# Shaping a nanobody against S-adenosylmethionine decarboxylase

The target is the S-adenosylmethionine decarboxylase proenzyme of a Bdellovibrionales bacterium, the precursor of an enzyme in polyamine synthesis. The site covers a helix and the following strand near its C-terminus, along with the loop at its N-terminus. Every structure and outcome here is a model's prediction, untested by experiment.

Target sequence: MNLDPDMSPESEEFEHLLGLHTIVEYIGAEREVIAHASALEPILLEAVRVCGATYIDHRVNQFVPYGASGVVLIAESHISFHSWPEHCYMAMDLFTCNLSMDASGAVQYVADRIGAERFESRVLKRGF

Starting nanobody: QVQLVESGGGLVQAGGSLRLSCAASGFTGNVWRMEWYRQAPGKEREGVASVTGYGHGTRYADSVKGRFTISRDNAKNTVYLQMNSLKPEDTAVYYCNVNVYYLDYGSKNYWGQGTQVTVSA

The two are predicted to dock like this:
């Protein structure tokens, strides 16, 4: 385990670092919030603003009896999510070609709005 | 090295007030959640108050609602607990807990060593 994790997008492994893909596990989220696309949609749209991304479009889907998934298209790529209210859990990912974008702020904002008890994230460097 | 420095505890008469503070330093991530817990002799540690950076996660234990107020100063990474109308049953060691978010890891909790609050009848 990394006792002092400081995340840097720098990678000497890539000739072309083209994007950062943040993968998030939201754990202990409030069921009533993550059960409904209507509750999650405004939260995810505001997360676009929080990270400084440029909104293009979105689509969300409500599952029966509960749960939602969706994608928000941004000029920098996307944010997507899928919730499992029965597990108080939501998965989210944020992909951006803007290496200076505030992914941390968006991740934290969503955690706050869905009432997550904790969350974990990892960053995948994309390129070749 | 992450450090949490709690202060503001002490002895106070019932009906009085105290203000606790906890300053967090020594980390490279963002302080996401700051909380106060307490543990009275012979009892399990319990959550008292919690606050997040965007304000949507502010919560209080039922036993302290209306009497205690949690607040934070993000520039100083410091959380405060204003405790008013104190009762003998508020006597406990109060612990600061901060959750620091690291983008390529997730969040990690850090605990302070505690500060004693004693409320005399």
């Amino acid at each position: 385990m990394n006792l002092d994790p400081d995340m840097s997008p720098e990678s000497e492994e890539f000739e072309h670092l083209l994007g950062l893909h943040t993968i998030v596990e939201y754990i202990g989220a409030e069921r009533e919030v993550i059960a409904h696309a209507s509750a999650l949609e405004p939260i995810l749209l505001e997360a676009v603003r929080v990270c400084g991304a440029t909104y293009i479009d979105h689509r969300v889907n409500q599952f029966v009896p509960y749960g939602a998934s969706g994608v928000v298209l941004i000029a920098e790529s996307h944010i997507s999510f899928h919730s499992w209210p029965e597990h108080c859990y939501m998965a989210m990912d944020l992909f951006t070609c803007n290496l200076s974008m505030d992914a941390s702020g968006a991740v934290q904002y969503v955690a706050d709005r869905i009432g997550a008890e904790r969350f974990e994230s990892r960053v995948l460097k994309r390129g070749f | 090295q992450v450090q949490l420095v709690e202060s503001g505890g002490g002895l106070v008469q019932a009906g009085g007030s105290l203000r606790l503070s906890c300053a967090a330093s020594g980390f490279t991530g963002n302080v996401w959640r700051m909380e106060w817990y307490r543990q009275a002799p012979g009892k399990e540690r319990e959550g008292v108050a919690s606050v997040t950076g965007y304000g949507h996660g502010t919560r209080y234990a039922d036993s302290v609602k209306g009497r205690f107020t949690i607040s934070r100063d993000n520039a100083k990474n410091t959380v405060y607990l204003q405790m008013n109308s104190l009762k003998p049953e508020d006597t406990a060691v109060y612990y600061c807990n901060v959750n620091v978010y690291y983008l390529d890891y997730g969040s990690k909790n850090y605990w302070g060593q505690g500060t004693q609050v004693t409320v005399s009848a």

Residues are numbered sequentially along each chain, without an antibody numbering scheme. At the start, the nanobody's first two binding loops, CDR1 and CDR2, lie mainly against the target's helix, with CDR2 gathered around target Asp112. CDR3 follows the target's strand from Phe119 to Val123. Each candidate mutates the running best, which begins as this starting nanobody.

## 1. Position 105

The candidate has isoleucine in place of Tyr105, a CDR3 residue that rests against target Pro5 and shares a backbone hydrogen bond with target Ser121.

By the model, it is far less likely to bind, and tyrosine stays. No reliable complex emerges, so any reason is a guess: a side chain that branches next to the backbone may fit poorly where the flat ring sits.

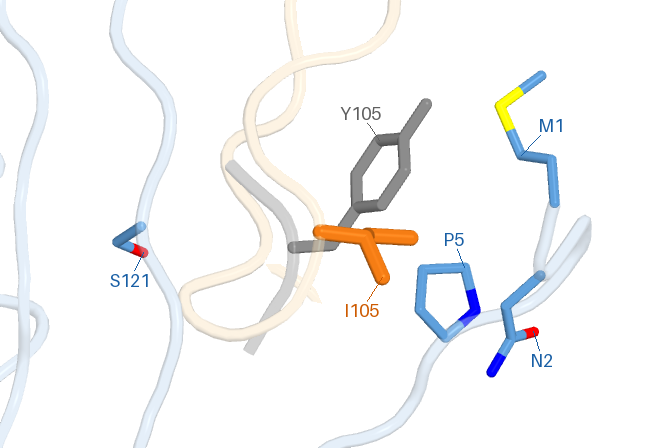
Isoleucine (orange) in place of Tyr105 (gray), overlaid on the earlier pose near target Pro5 and Ser121 (blue). Each close-up shows one of several predicted models, with close polar atoms joined by dashes; the description keeps to bonds found in a majority of the models.

## 2. Positions 28, 55, 104 and 106

This candidate puts aspartate in place of Thr28, glutamate in place of Gly55, isoleucine in place of Asp104 and proline in place of Gly106. Gly55 hydrogen-bonds to target Asp112, and Asp104 to the backbone of target Val123. Thr28 and Gly106 only graze the target.

Predicted binding becomes far less likely, and the mutations are dropped. The model cannot settle on a placement. Glutamate might repel target Asp112, or proline might distort CDR3, but neither is tested alone.

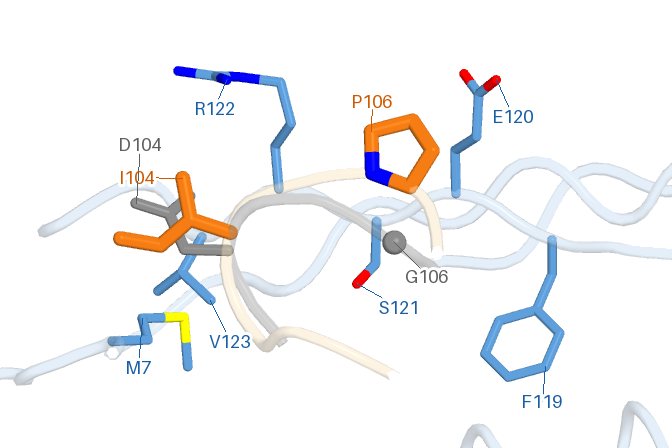
Isoleucine in place of Asp104 and proline in place of Gly106, overlaid on the earlier pose beside target Phe119 through Val123.

## 3. Positions 54, 103, 104 and 106

Here we have glycine in place of Tyr54, phenylalanine in place of Leu103, glycine in place of Asp104 and proline in place of Gly106. Tyr54 lies across target Gln108, Tyr109 and Asp112. Leu103 and Asp104 both meet target Val123, while Gly106 skims the same strand.

The model rates this candidate less likely to bind, so the running best holds. Its position is too uncertain to read contacts from. Lost cover on the helix and altered CDR3 flexibility are both plausible causes.

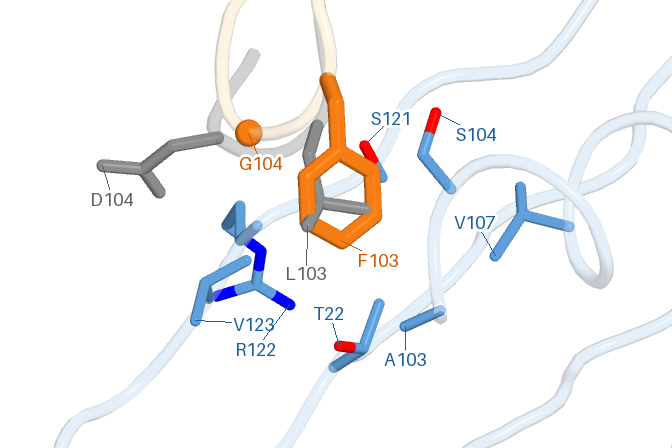
Phenylalanine in place of Leu103 and glycine in place of Asp104, with target Ser104, Ser121 and Val123.

## 4. Positions 30 and 53

The mutations are aspartate in place of Asn30 and lysine in place of Gly53. Asn30 hydrogen-bonds to target Ser104, and Gly53 has no consistent partner.

This pair is far more likely to bind, by the model, and becomes the running best. Asp30 keeps the bond to target Ser104 and adds one to target Gln108, whose backbone now also bonds to the nanobody's Trp32. Lys53 just brushes target Gln108 and Asp112. A carboxylate is a good hydrogen-bond acceptor, and lysine brings positive charge near an acid, so either mutation could be helping.

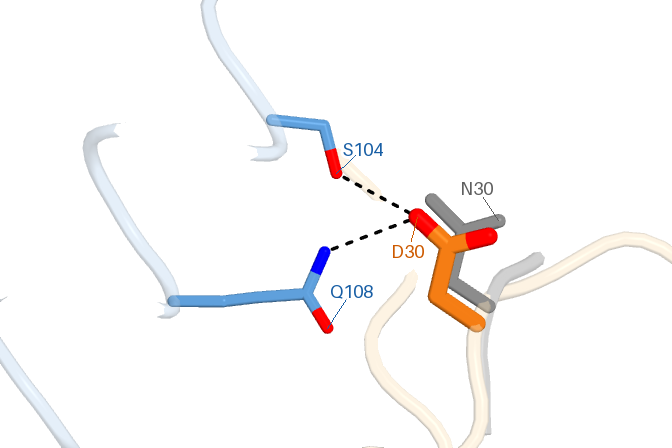
Aspartate in place of Asn30, with target Ser104 and Gln108.

## 5. Position 104

Next comes glutamine in place of Asp104, which touches target Val123 and hydrogen-bonds to its backbone.

The predicted chance of binding is about the same, and the running best keeps aspartate. Glutamine retains the contact without the hydrogen bond. The nanobody's Tyr105 and Ser107 lose contacts along the strand, while its Val2 gains some with target Asn2 and Asp4. These shifts may cancel out.

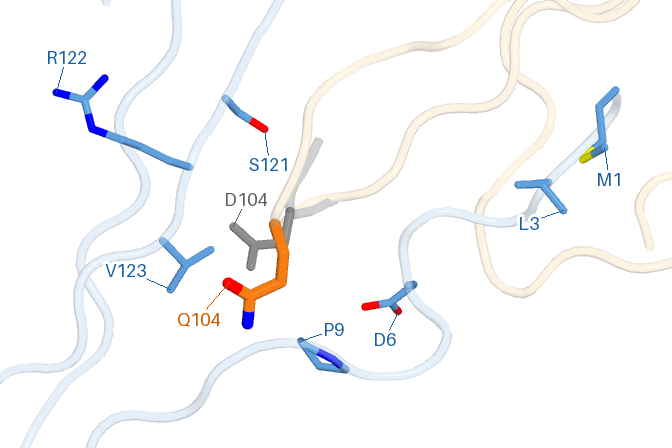
Glutamine in place of Asp104, with target Leu3, Ser121 and Val123.

## 6. Positions 26, 103, 107 and 108

This candidate carries arginine in place of Gly26, tyrosine in place of Leu103, asparagine in place of Ser107 and tyrosine in place of Lys108. Gly26 has no regular contact, Leu103 sits against target Ser104 and Val123, Ser107 hydrogen-bonds to the backbone of target Phe119, and Lys108 grazes target Pro5.

The model finds it more likely to bind, and all four mutations carry forward. Tyr103 keeps leucine's packing partners, adds target Ala103 and hydrogen-bonds to target Thr22. Tyr108 settles against target Pro5, Asn107 touches target Phe119 without serine's hydrogen bonds, and Arg26 only just reaches target Asp4. The longer reach and hydroxyl of Tyr103 offer an appealing explanation, though its share cannot be separated from the others.

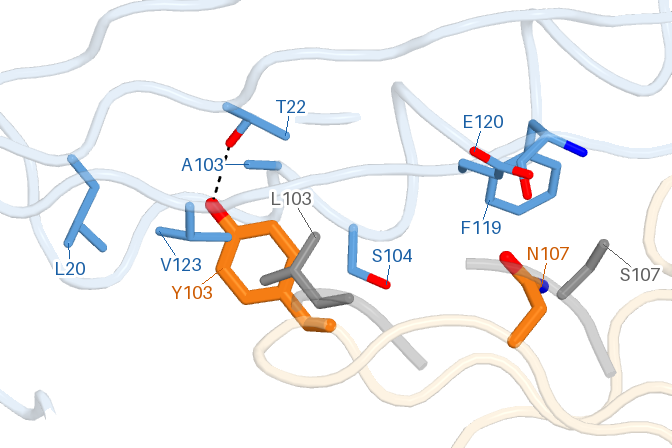
Tyrosine in place of Leu103 and asparagine in place of Ser107, with target Thr22, Phe119 and Val123.

## 7. Positions 54 and 108

Methionine goes in place of both Tyr54 and Tyr108. The first ring covers target Gln108, Tyr109 and Asp112, and the second lies on target Pro5.

Binding is far less likely in the model, and both tyrosines stay. The methionines keep most of those contacts, but Met54 misses target Gln108, and the nanobody's Trp32 loses interactions with target Asp112, Glu117 and Arg118. Gains elsewhere, including a salt bridge from its Arg59 to target Glu30, do not compensate. Flexible chains may support this interface less well than rigid rings.

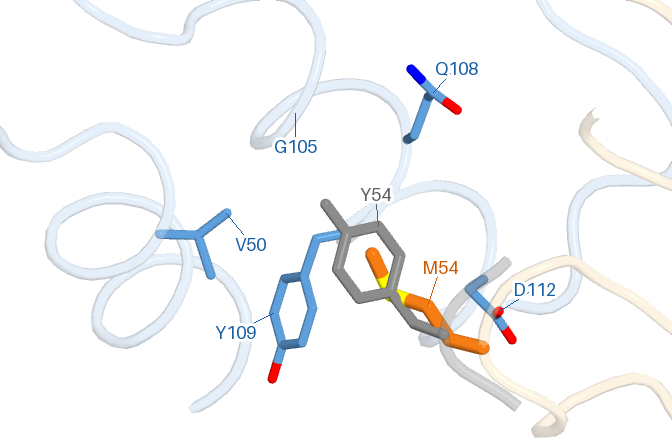
Methionine in place of Tyr54, with target Gln108, Tyr109 and Asp112.

## 8. Position 53

The single mutation is arginine in place of Lys53, which lightly touches target Gln108 and Asp112.

By the model, the candidate is about as likely to bind, so lysine remains. Arg53 hydrogen-bonds to target Asp112 through its backbone, which needs nothing particular to arginine. The two positive side chains appear interchangeable here.

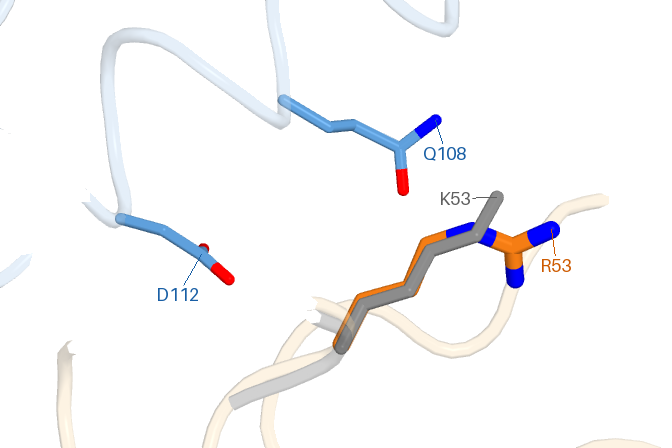
Arginine in place of Lys53, with target Gln108 and Asp112.

## 9. Positions 27, 28, 54 and 103

This candidate has leucine in place of Phe27, isoleucine in place of Thr28, glutamine in place of Tyr54 and asparagine in place of Tyr103. Phe27 and Thr28 skim target Asp4, Tyr54 covers the helix, and Tyr103 spans target Thr22, Ala103, Ser104 and Val123.

It is predicted to be far less likely to bind and is set aside. There is no dependable arrangement to inspect. Trading two well-placed rings for smaller amides is a likely cost, though the CDR1 mutations could also matter.

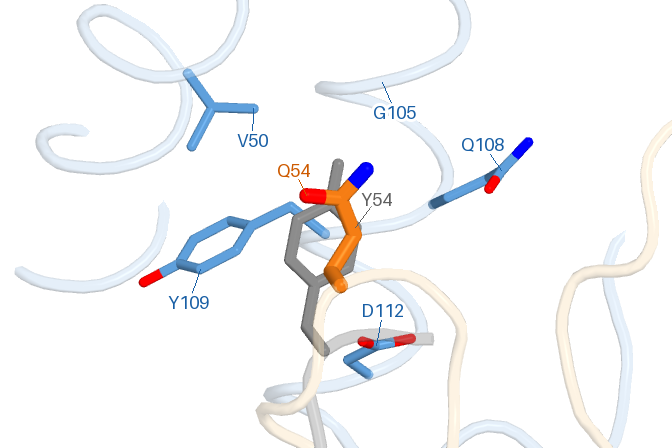
Glutamine in place of Tyr54, with target Gln108, Tyr109 and Asp112.

## 10. Positions 26, 53, 103 and 107

Three starting residues return: glycine in place of Arg26, glycine in place of Lys53 and leucine in place of Tyr103. With them comes phenylalanine in place of Asn107. Arg26 and Lys53 make only glancing contacts, Tyr103 bonds to target Thr22, and Asn107 leans on target Phe119.

The model judges binding far less likely, and nothing carries forward. It finds no convincing complex. The reversions may undo earlier gains, or the new ring may crowd the strand.

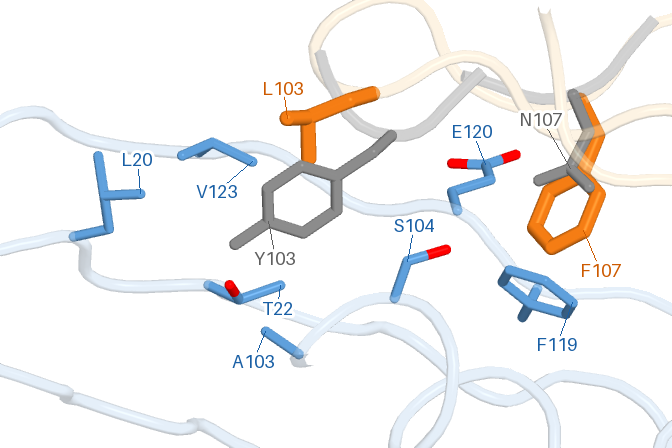
Leucine in place of Tyr103 and phenylalanine in place of Asn107, overlaid on the earlier pose with target Thr22, Phe119 and Val123.

## 11. Positions 103 and 105

CDR3 receives serine in place of Tyr103 and tryptophan in place of Tyr105. Tyr103 sits between target Thr22 and Val123, and Tyr105 at this stage touches target Met7.

This candidate is less likely to bind, by the model, so the tyrosines remain. Ser103 makes a backbone hydrogen bond to target Ser121 but loses the ring's contacts, and Trp105 finds no lasting partner. Serine is probably too short for its spot, while tryptophan may be the wrong shape for its own.

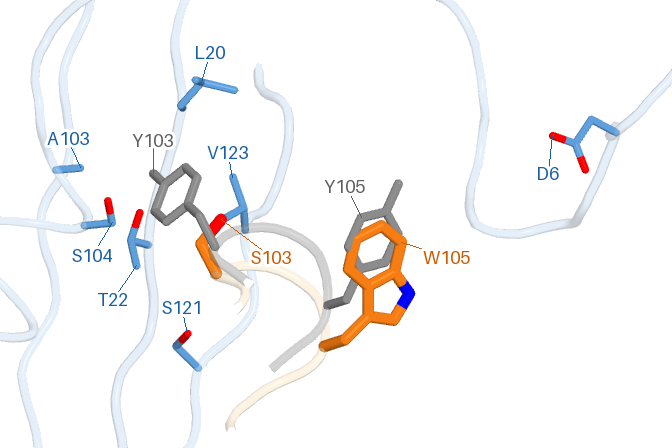
Serine in place of Tyr103 and tryptophan in place of Tyr105, with target Thr22, Ser121 and Val123.

## 12. Positions 30, 52, 55 and 103

The mutations are glutamine in place of Asp30, histidine in place of both Thr52 and Gly55, and leucine in place of Tyr103. Asp30 hydrogen-bonds to target Ser104 and Gln108, Thr52 to target Asp112, and Tyr103 to target Thr22. Gly55 grazes target Asp112.

The prediction makes binding far less likely, leaving the running best unchanged. The nanobody has no clear docking position. Bulky histidines may crowd CDR2 around target Asp112, although the other mutations alter hydrogen-bonding groups too.

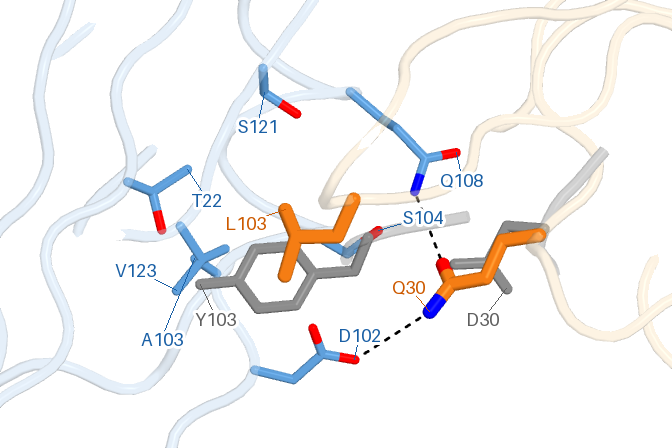
Leucine in place of Tyr103 and glutamine in place of Asp30, with target Thr22, Ser104 and Gln108.

## 13. Position 104

Glutamine in place of Asp104 comes up again, now alongside the mutations from candidate 6. In this setting the aspartate only brushes target Val123.

The candidate is more likely to bind, by the model, and becomes the running best. Gln104 sits more fully against target Val123. In candidate 5 the same swap costs a hydrogen bond, but here that bond is already gone, which may explain why the outcomes differ.

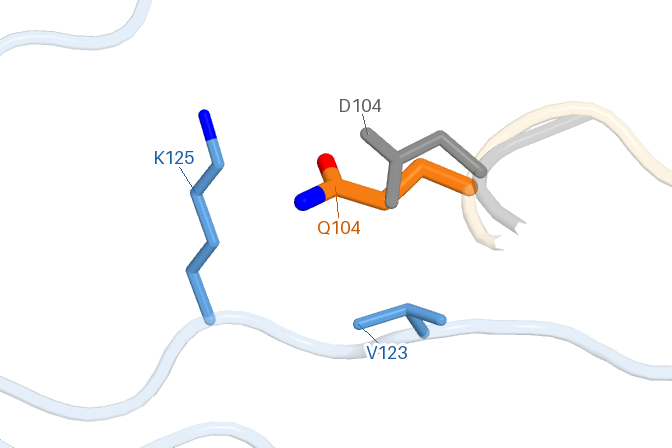
Glutamine in place of Asp104, with target Val123 and Lys125.

## 14. Position 102

Here histidine goes in place of Tyr102, which hydrogen-bonds to target Asp4 and nestles against target Asp4, Pro5 and Met7.

The model makes this one less likely to bind, and tyrosine is kept. His102 holds no consistent contact, and the nanobody's Gln1 and Val2 lose contacts with target Leu3 and Asn2. The smaller ring probably lacks the reach to hold the target's N-terminal loop.

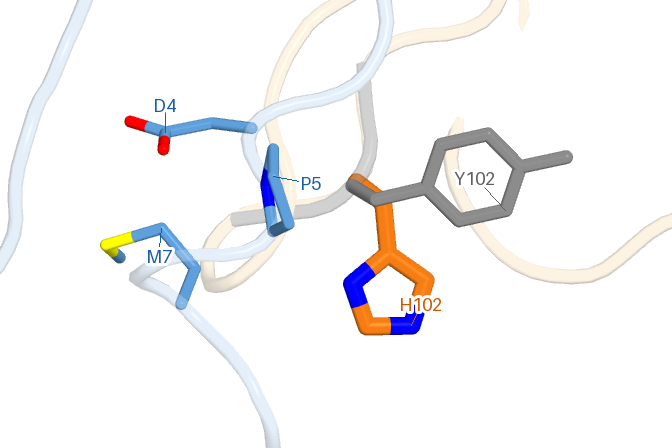
Histidine in place of Tyr102, with target Asp4, Pro5 and Met7.

## 15. Positions 30 and 53

This candidate combines serine in place of Asp30 with arginine in place of Lys53. Asp30 hydrogen-bonds to target Ser104 and Gln108, and the Lys53 backbone now bonds to target Asp112.

Its predicted chance of binding is essentially unchanged, and the running best stands. Ser30 keeps the bond to target Gln108, and Arg53 keeps the backbone bond. This suggests that position 30 can manage without a negative charge.

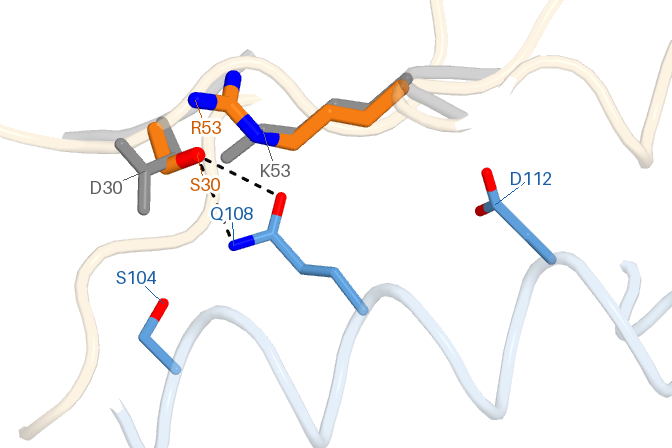
Serine in place of Asp30 and arginine in place of Lys53, with target Ser104, Gln108 and Asp112.

## What this target wants from a binder

The overall best is candidate 13, which the model finds far more likely to bind than the starting nanobody. It has acquired Arg26, Asp30, Lys53, Tyr103, Gln104, Asn107 and Tyr108.

Final nanobody: QVQLVESGGGLVQAGGSLRLSCAASRFTGDVWRMEWYRQAPGKEREGVASVTKYGHGTRYADSVKGRFTISRDNAKNTVYLQMNSLKPEDTAVYYCNVNVYYYQYGNYNYWGQGTQVTVSA

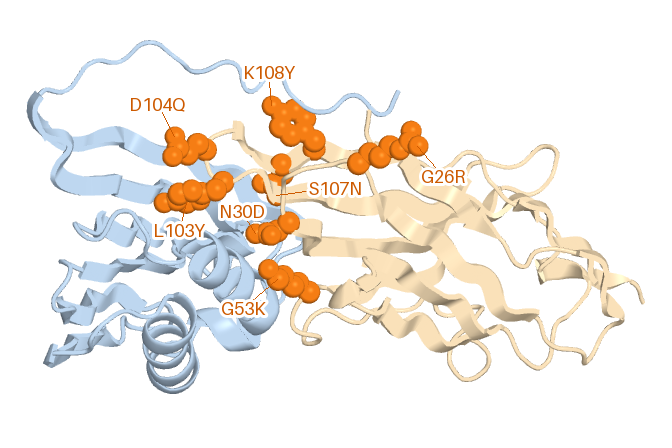
The final complex, with the target in pale blue, the nanobody in pale orange and side chains that differ from the start as orange spheres.

Along the helix, the predictions favor hydrogen bonds framed by aromatic rings. The nanobody's Trp32 and Tyr54 lie against target Gln108, while Thr52 and the CDR2 backbone bond to target Asp112. Nanobody position 30 suits a short polar residue that bonds to target Gln108, either aspartate or serine, and position 53 accepts lysine or arginine.

Along the strand and N-terminal loop, they favor tyrosines in CDR3. Tyr101, never mutated here, bridges helix and strand, and Tyr103 reaches target Thr22. Tyr102, Tyr105 and Tyr108 meet the target's loop, and single mutations support keeping the first two. Glutamine at nanobody position 104 is favored beside target Val123, but only with the mutations of candidate 6 present.

The predictions argue against replacing these tyrosines with smaller or nonaromatic residues. They also suggest caution with bulk at nanobody positions 52 and 55 and with proline at 106, though those mutations appear only in combination with others.